Editing a minibinder against a Pseudonocardiaceae response regulatory domain protein

The target is a response regulatory domain-containing protein from Pseudonocardiaceae, or possibly one domain of it: MRILLTEATFDESREIAAALRDLGCRVSPCHVRSGVCRALAPGGTCPLDEADRPDLAVDVRGAEPGLTAREFGVVCALRKRVPVVMTTARDTGGPVVPPGFEDRVTACPPEDLFEACRGFLRSRA

The starting design is a 66-residue minibinder: SKEDVLVSDFIQLFGKAAFLGNDKEAEKTIRKIKKAGLAEAVLKVLEETKEEIFQEVKDELKKKLS

Co-folded model of the target and the binder:
């Protein structure tokens, strides 16, 4: 299972990315460590334009009132018709879905995301 | 560099605003780019990218930043 990863704030996706990799997912961040979009970095390419494109986009966020610049990959995934899940690494509730995205994405806690990924991985074997 | 991060952030913020049809946020982003003196840097990055999602953003930013 290939996953495109975004985050609202620097490094907040780190633990969820590690958990997804432990399940057997291939996790590709939308950004380099500096925060620059991979497609906008020198010589950079976008995972969404590869022949083996992501099966799912995962956005790790909290209660930010709108998509942050680091979360642009949500827009990219939606344009490429890749399903988008918003989740949170924070201790309370699910993520707040920004205005304009309520009907475009799925929001869930990370436990539900991990269970969905396990189901996908089992079905392909 | 910090400039590379700012340029990437501005392009993405403009692209998000355009996707949502939020003209006020799109214009606000243009004003921020100009105030920061980054118009040429933004256009250079867009000229170097081939990604489909940035083609529409490139055309709009060229018009508003020239």
């Amino acid at each position: 299972m290939r996953i495109l990863l975004t985050e609202a704030t620097f490094d907040e996706s780190r633990e969820i990315a590690a958990a997804l990799r432990d399940l057997g997912c291939r996790v590709s961040p939308c950004h380099v460590r500096s925060g620059v979009c991979r497609a906008l970095a020198p010589g950079g390419t976008c995972p969404l334009d590869e022949a083996d494109r992501p099966d799912l986009a995962v956005d790790v966020r909290g209660a930010e009132p709108g998509l942050t610049a680091r979360e642009f990959g949500v827009v990219c995934a939606l344009r490429k018709r890749v399903p988008v899940v918003m989740t949170t690494a924070r201790d309370t509730g699910g993520p707040v879905v920004p205005p304009g995205f309520e009907d475009r994405v799925t929001a869930c806690p990370p436990e539900d995301l991990f269970e969905a990924c396990r189901g996908f991985l089992r079905s392909r074997a | 560099s910090k400039e590379d991060v700012l340029v990437s952030d501005f392009i993405q913020l403009f692209g998000k605003a355009a996707f949502l049809g939020n003209d006020k946020e799109a214009e606000k982003t243009i004003r921020k780019i100009k105030k920061a003196g980054l118009a040429e840097a933004v256009l250079k990055v867009l000229e170097e990218t081939k990604e489909e999602i940035f083609q529409e953003v490139k055309d709009e930013l060229k018009k508003k930043l020239s």

The site combines helices and loops. On the target, a largely hydrophobic surface runs from V36, C37, A39 and L40, past L67, A69, F72 and V75, to L78 and F101, with the charged D49, R79, K80 and R104 alongside. The binder meets it mainly with helix 1, helix 4 and the loop leading into helix 4.

None of these binders has been made or tested, so every structure and binding effect here is a prediction. Each round edits the best design so far, called the baseline, and is judged against it.

1. K16Y and E51I together render the binder neither more nor less potent in predicted binding, so the baseline stays. In helix 1, Y16 keeps the lysine's hydrogen bond to the backbone of target L67 and trades target V75 for F72 and F101. In the loop, I51 removes a negative charge near target D49, while binder T49 loses target L40. Gains and losses may cancel, but the pair cannot show that.

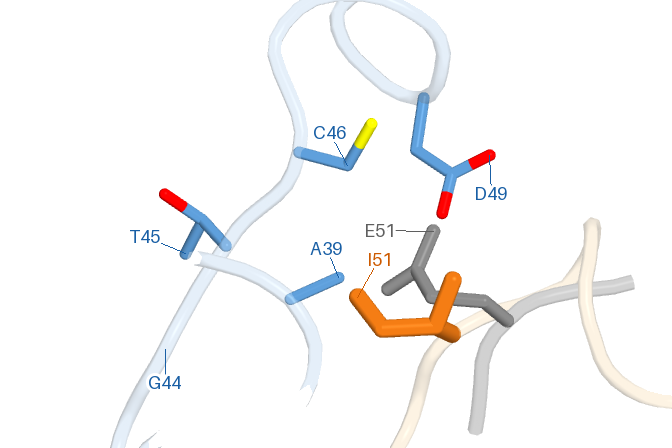
E51I, with the old side chain in gray, the new one in orange, and target A39, G44, T45, C46 and D49 in blue. These views use one predicted model apiece and draw its polar contacts as dashes; the discussion ignores those that don't recur across predictions.

2. The D9I variant shows no predicted gain or loss and is set aside. Aspartate and isoleucine both rest against target A69 from helix 1, which suggests that this contact needs neither the charge nor a more hydrophobic side chain.

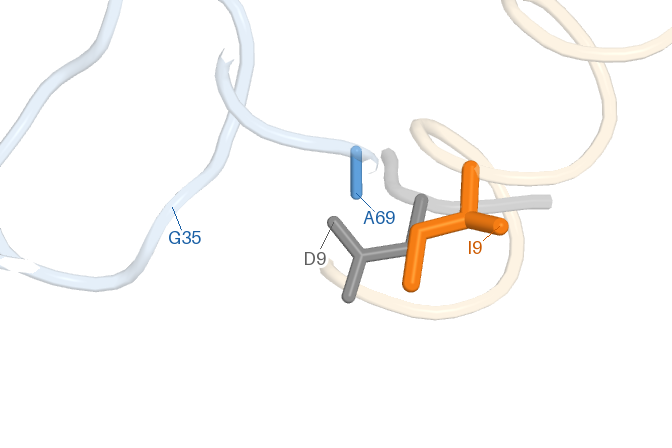
D9I with target G35 and A69.

3. Consider F54D. Relative to the baseline, predicted affinity is lowered. F54 in helix 4 sits among target C37, A39, L40 and F72, and with aspartate there the binder cannot be placed reliably. The likely cost is putting a carboxylate, which prefers water, into a nonpolar patch.

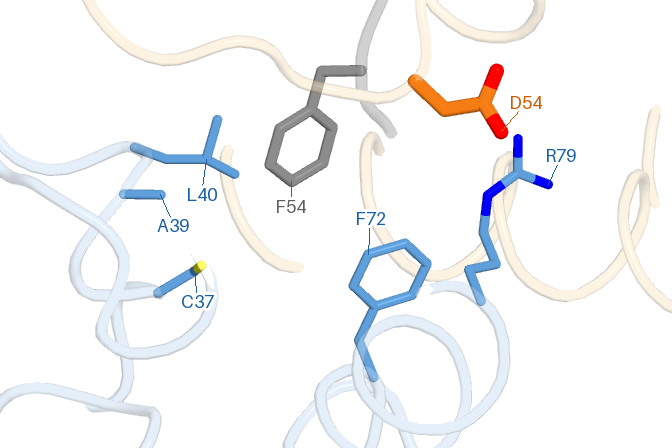
F54D laid onto the baseline's pose, with target C37, A39, L40 and F72.

4. S8M renders the binder less potent in predicted binding. The helix 1 serine lies against target V36 and hydrogen-bonds to the backbone of target C37, whereas the methionine variant has no dependable binding mode. Methionine lacks the hydroxyl and is probably too long for such a close approach.

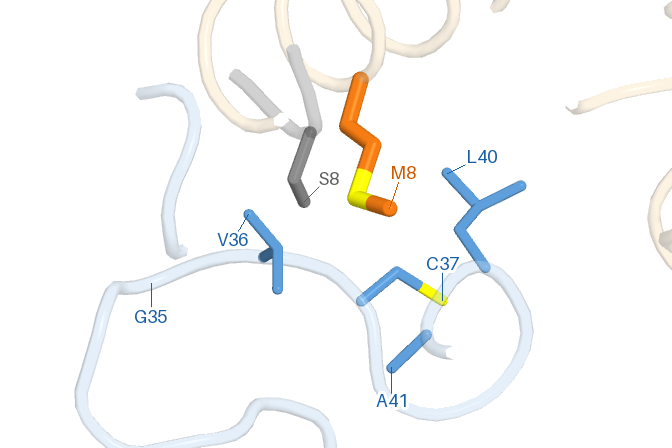
S8M with target V36, C37 and L40.

5. The E56K variant brings no computed gain and no loss, and is not kept. E56 in helix 4 forms a salt bridge with target R79, while lysine finds no lasting partner. The bridge apparently contributes little, as is common when water competes for both charges.

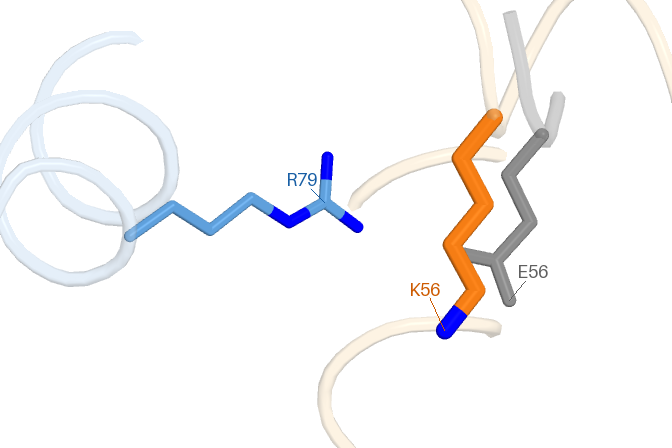
E56K with target R79.

6. Consider E52D with I53L, both in helix 4. Expected affinity is neither raised nor lowered, so the baseline stands. D52 preserves the salt bridge to target K80 but sits near the like charge of target D49. L53 holds on to target C76 and adds K80. These conservative swaps leave the local chemistry much as it was.

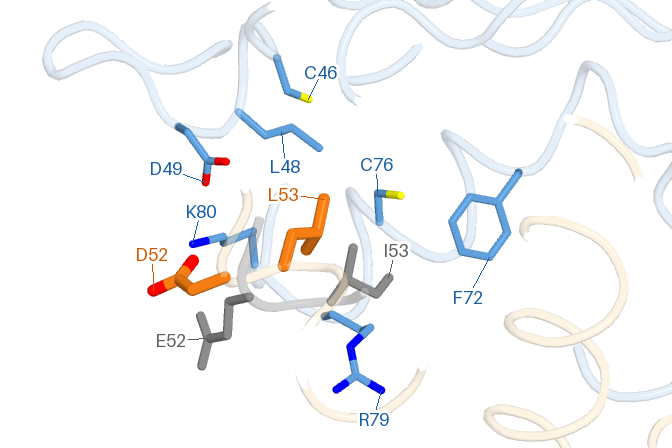
E52D and I53L with target D49, C76 and K80.

7. I11H plus L20S renders the binder less potent in modelled binding. In helix 1, I11 covers target L40, and L20 covers target G100 and F101. The variant has no trustworthy placement. Making both hydrophobic contacts more polar is a plausible cause, though either edit could be responsible.

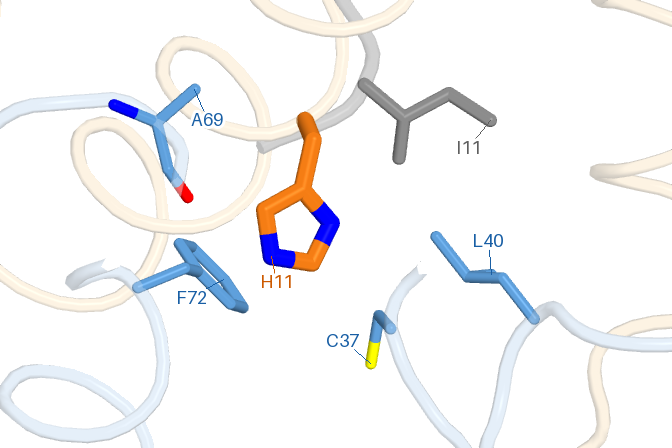
I11H laid onto the baseline's pose, with target C37, L40, A69 and F72.

8. The L13F variant is a keeper, predicted to bind the target better, and becomes the baseline. L13 in helix 1 has no consistent contact with the target, but phenylalanine reaches target F72. The added contact between aromatic side chains probably accounts for the gain.

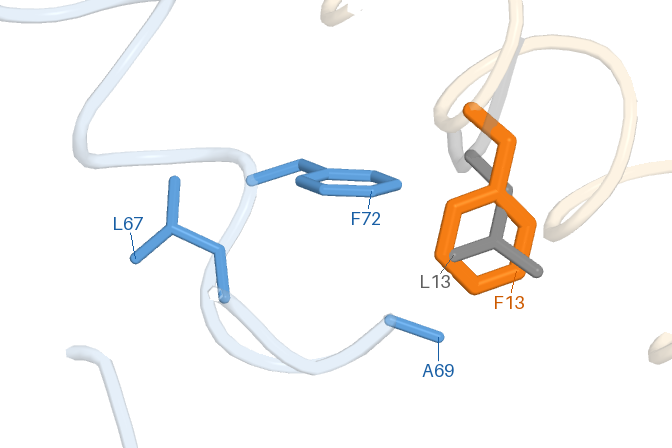
L13F with target L67, A69 and F72.

9. Consider Q12A with E51S. Predicted affinity is raised, and both edits carry forward. A12 in helix 1 still touches target F72, with much less bulk. In the loop, E51 lies along target A39, T45 and C46, bonding to the C46 backbone, but brings its charge near target D49. S51 gives up those contacts and hydrogen-bonds to D49 instead. Binder F13 also shifts from target F72 to A69, and binder F19 gains target F101. This round alone cannot divide the credit.

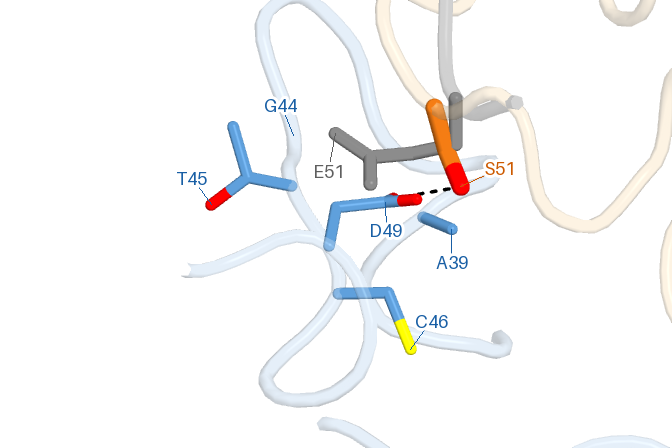
E51S with target A39, T45, C46 and D49.

10. I11M with S51V renders the binder less potent in computed binding. M11 meets target L40 just as isoleucine does. V51 touches target A39 and C46 but has no hydroxyl to offer D49. Binder T49 also loses its bond to the backbone of target A39, although binder E52 gains a salt bridge to target K80. The missing hydrogen bonds are reasonable suspects, but M11 may contribute too.

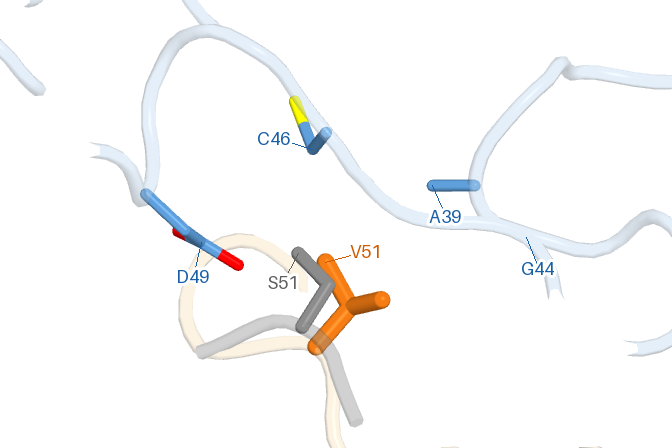
S51V with target A39, C46 and D49.

11. The A12Q variant is one to drop, as it is predicted to bind worse. Restoring glutamine keeps the contact with target F72 and even adds a hydrogen bond to target H31, so the contacts do not explain the loss. Perhaps fitting a larger polar group here costs more than the bond repays. This reversal does show that alanine matters in its own right.

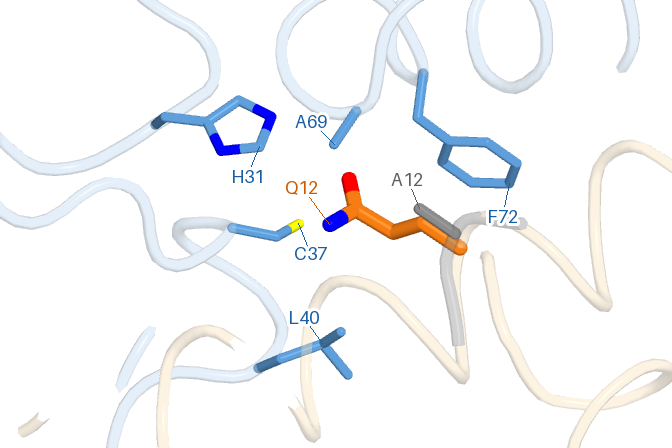
A12Q with target H31, A69 and F72.

12. Consider F13L with F54L. Relative to the baseline, modelled affinity is raised, and both edits are kept. L13 touches target A69 as F13 does, the ring having already left target F72 in round 9. L54 retains target A39, L40 and F72 while letting go of C37. Elsewhere, binder V5, A12 and T49 pick up target S34, A69 and L40, respectively. Smaller side chains may let the binder seat more closely, but neither edit is isolated.

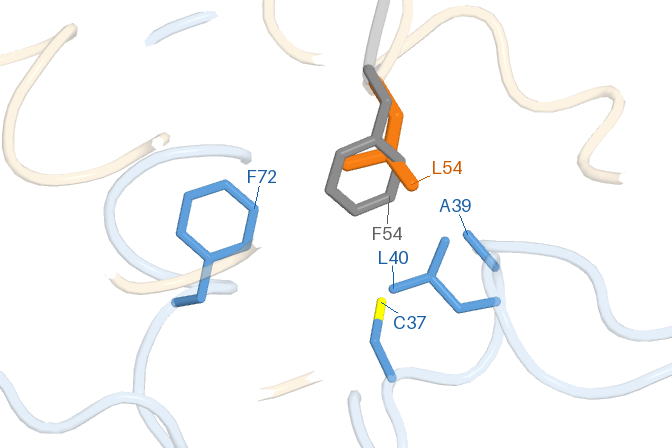
F54L with target C37, A39, L40 and F72.

13. A12Q, tried on this new baseline, renders the binder far less potent in predicted binding. Alanine now nestles against target A69 and F72. Glutamine keeps F72 and hydrogen-bonds to target H31 and the A69 backbone, while binder V5 loses target S34. Again, extra hydrogen bonds bring no net benefit. A small residue probably suits the close fit of helix 1.

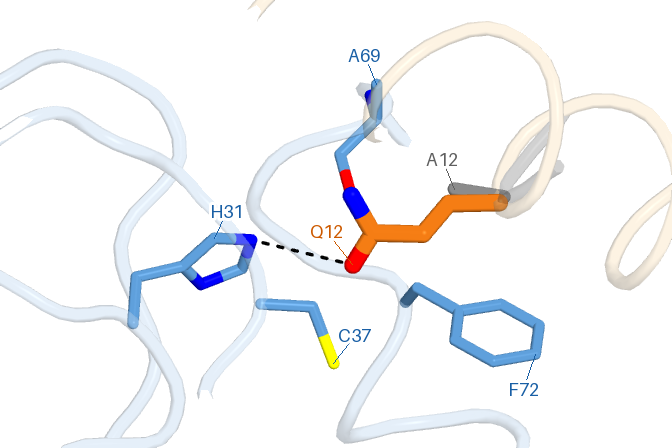
A12Q with target H31, C37, A69 and F72.

14. The S8E variant is a drop, expected to bind far worse. Glutamate replaces serine's bond to the target C37 backbone with one to the V36 backbone, and leans on target L40. Binder T49 and L54 both lose their hold on target A39. As with methionine, a longer side chain seems hard to accommodate, and this one also brings charge to a hydrophobic surface.

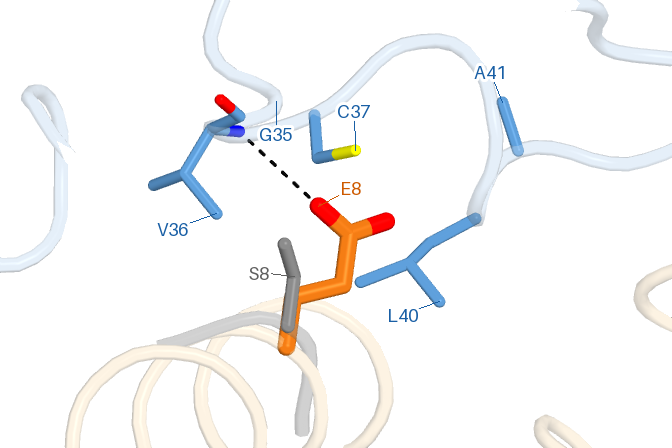
S8E with target V36, C37 and L40.

15. Consider S8F with F19I. Predicted affinity is sharply lowered, and no convincing complex emerges. The edits remove both the hydroxyl beside target C37 and the helix 1 ring that spans target V75, L78, R79, F101 and R104. Crowding at binder position 8 would fit the earlier rounds, but the share due to F19I is unknown.

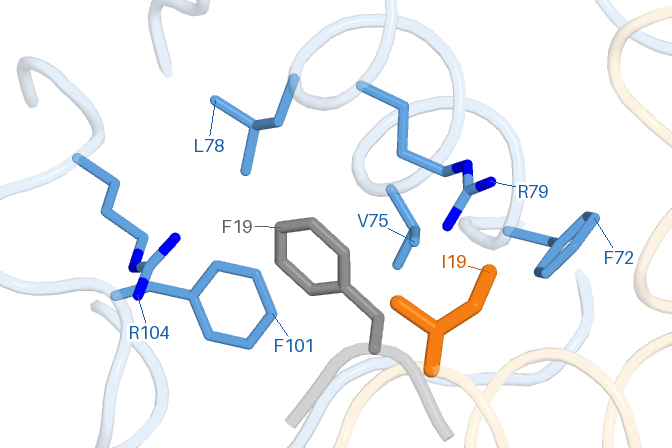
F19I with target V75, L78, R79, F101 and R104.

16. S51E renders the binder far less potent in modelled binding. Glutamate regains target A39, T45 and C46, including the bond to the C46 backbone, but replaces serine's hydrogen bond to target D49 with a like charge nearby. Binder V5 also loses target S34. This isolates the other edit from round 9. Since uncharged isoleucine and valine bring no gain in their paired rounds, serine's bond or small size may matter beyond simply removing the charge.

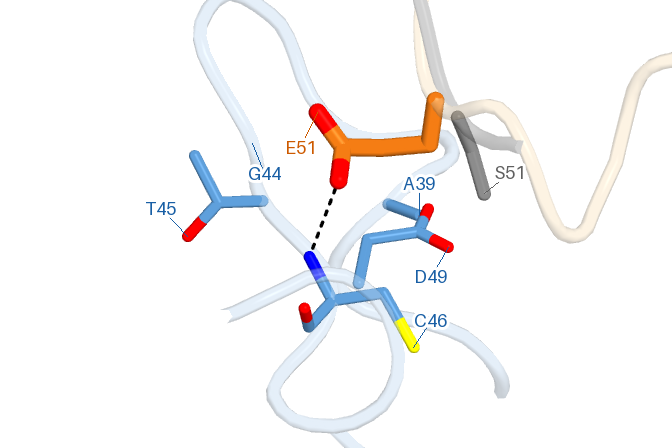
S51E with target A39, T45, C46 and D49.

17. The F19M variant is dropped, with far worse predicted binding. Methionine keeps target V75 and R79 but turns toward F72 and C76, leaving L78, F101 and R104. Binder L20 slips off target G100 as well. Hydrophobicity alone seems insufficient here, as a broad, rigid ring can cover a surface that a flexible chain does not.

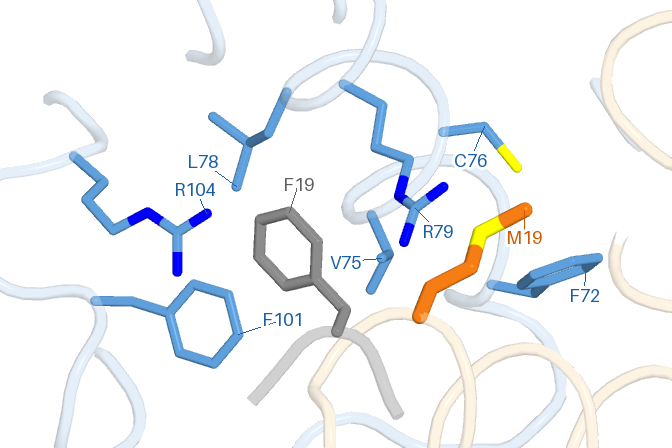
F19M with target F72, V75, L78, R79, F101 and R104.

18. Consider K16I. Computed affinity is raised, and the edit joins the baseline. Isoleucine stays against target L67, gives up the hydrogen bond to its backbone, and exchanges target V75 for F72. A compact nonpolar side chain probably suits these neighbors better than a charged one. Tyrosine also reaches F72 in round 1 without a gain, so shape may matter, although that round has a second edit and a different baseline.

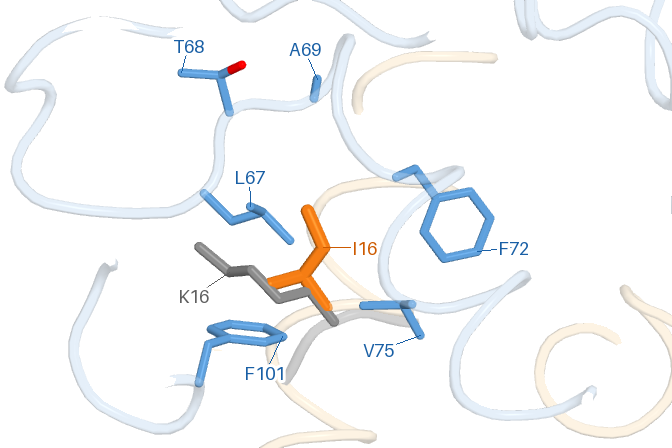
K16I with target L67, F72 and V75.

19. T49Y renders the binder less potent in predicted binding and is not kept. The loop threonine hydrogen-bonds to the backbone of target A39 and rests on target L40, whereas tyrosine only grazes them. The backbone hydrogen bonds from binder E52 and I53 to target D49 also disappear, suggesting that the large ring unsettles the loop and the start of helix 4.

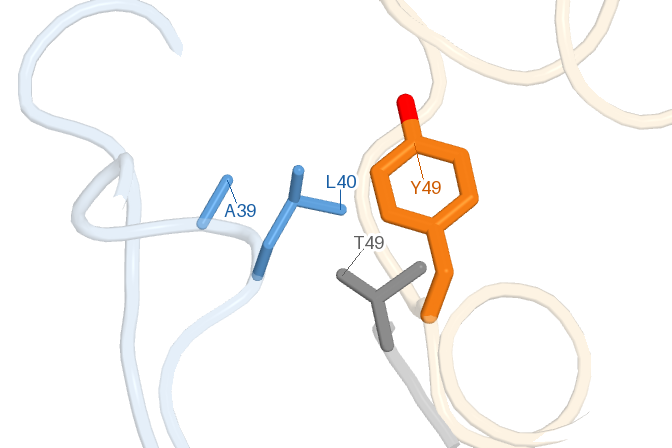
T49Y with target A39 and L40.

The best design is the baseline from round 18, which carries Q12A, K16I, E51S and F54L, with position 13 back at leucine. It is predicted to bind far better than the starting design, and its interface is modelled with confidence.

Final sequence: SKEDVLVSDFIALFGIAAFLGNDKEAEKTIRKIKKAGLAEAVLKVLEETKSEILQEVKDELKKKLS

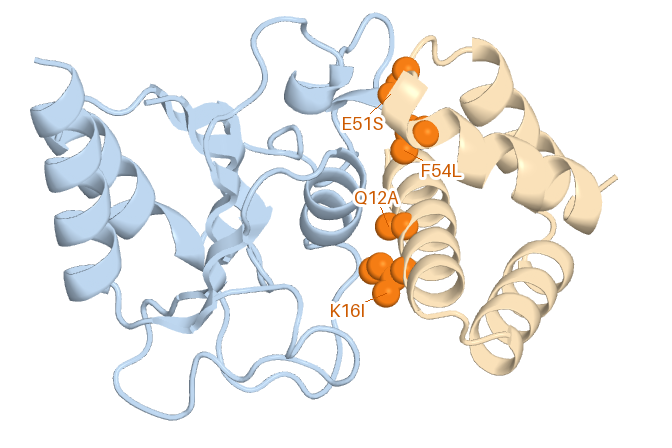
The whole final complex, with the target in pale blue, the binder in pale orange and the side chains that differ from the start as orange spheres.

For this target, the predictions favor a mostly nonpolar face on binder helix 1, with size matched to each position. They favor a small serine at 8 to bond with the backbone of target C37, alanine at 12 against target A69 and F72, and isoleucine at 16 against target L67 and F72. At 19 they favor phenylalanine, spread across target V75, L78, R79, F101 and R104. Binder I11 and L20 look best left hydrophobic, though they are made polar only as a pair.

In the loop, the favored side chains are small and carry a hydroxyl: threonine at 49 for the backbone of target A39, and serine at 51 for target D49. In helix 4, position 54 calls for a hydrophobic residue such as leucine against target A39, L40 and F72. Binder positions 9, 52, 53 and 56 tolerate the swaps tried on the starting design.

The predictions argue against bulk at binder positions 8 and 49, glutamine at 12, methionine in place of the ring at 19, and negative charge at 51 or 54. An added hydrogen bond or salt bridge is not enough reason to keep a side chain that fits its surroundings poorly.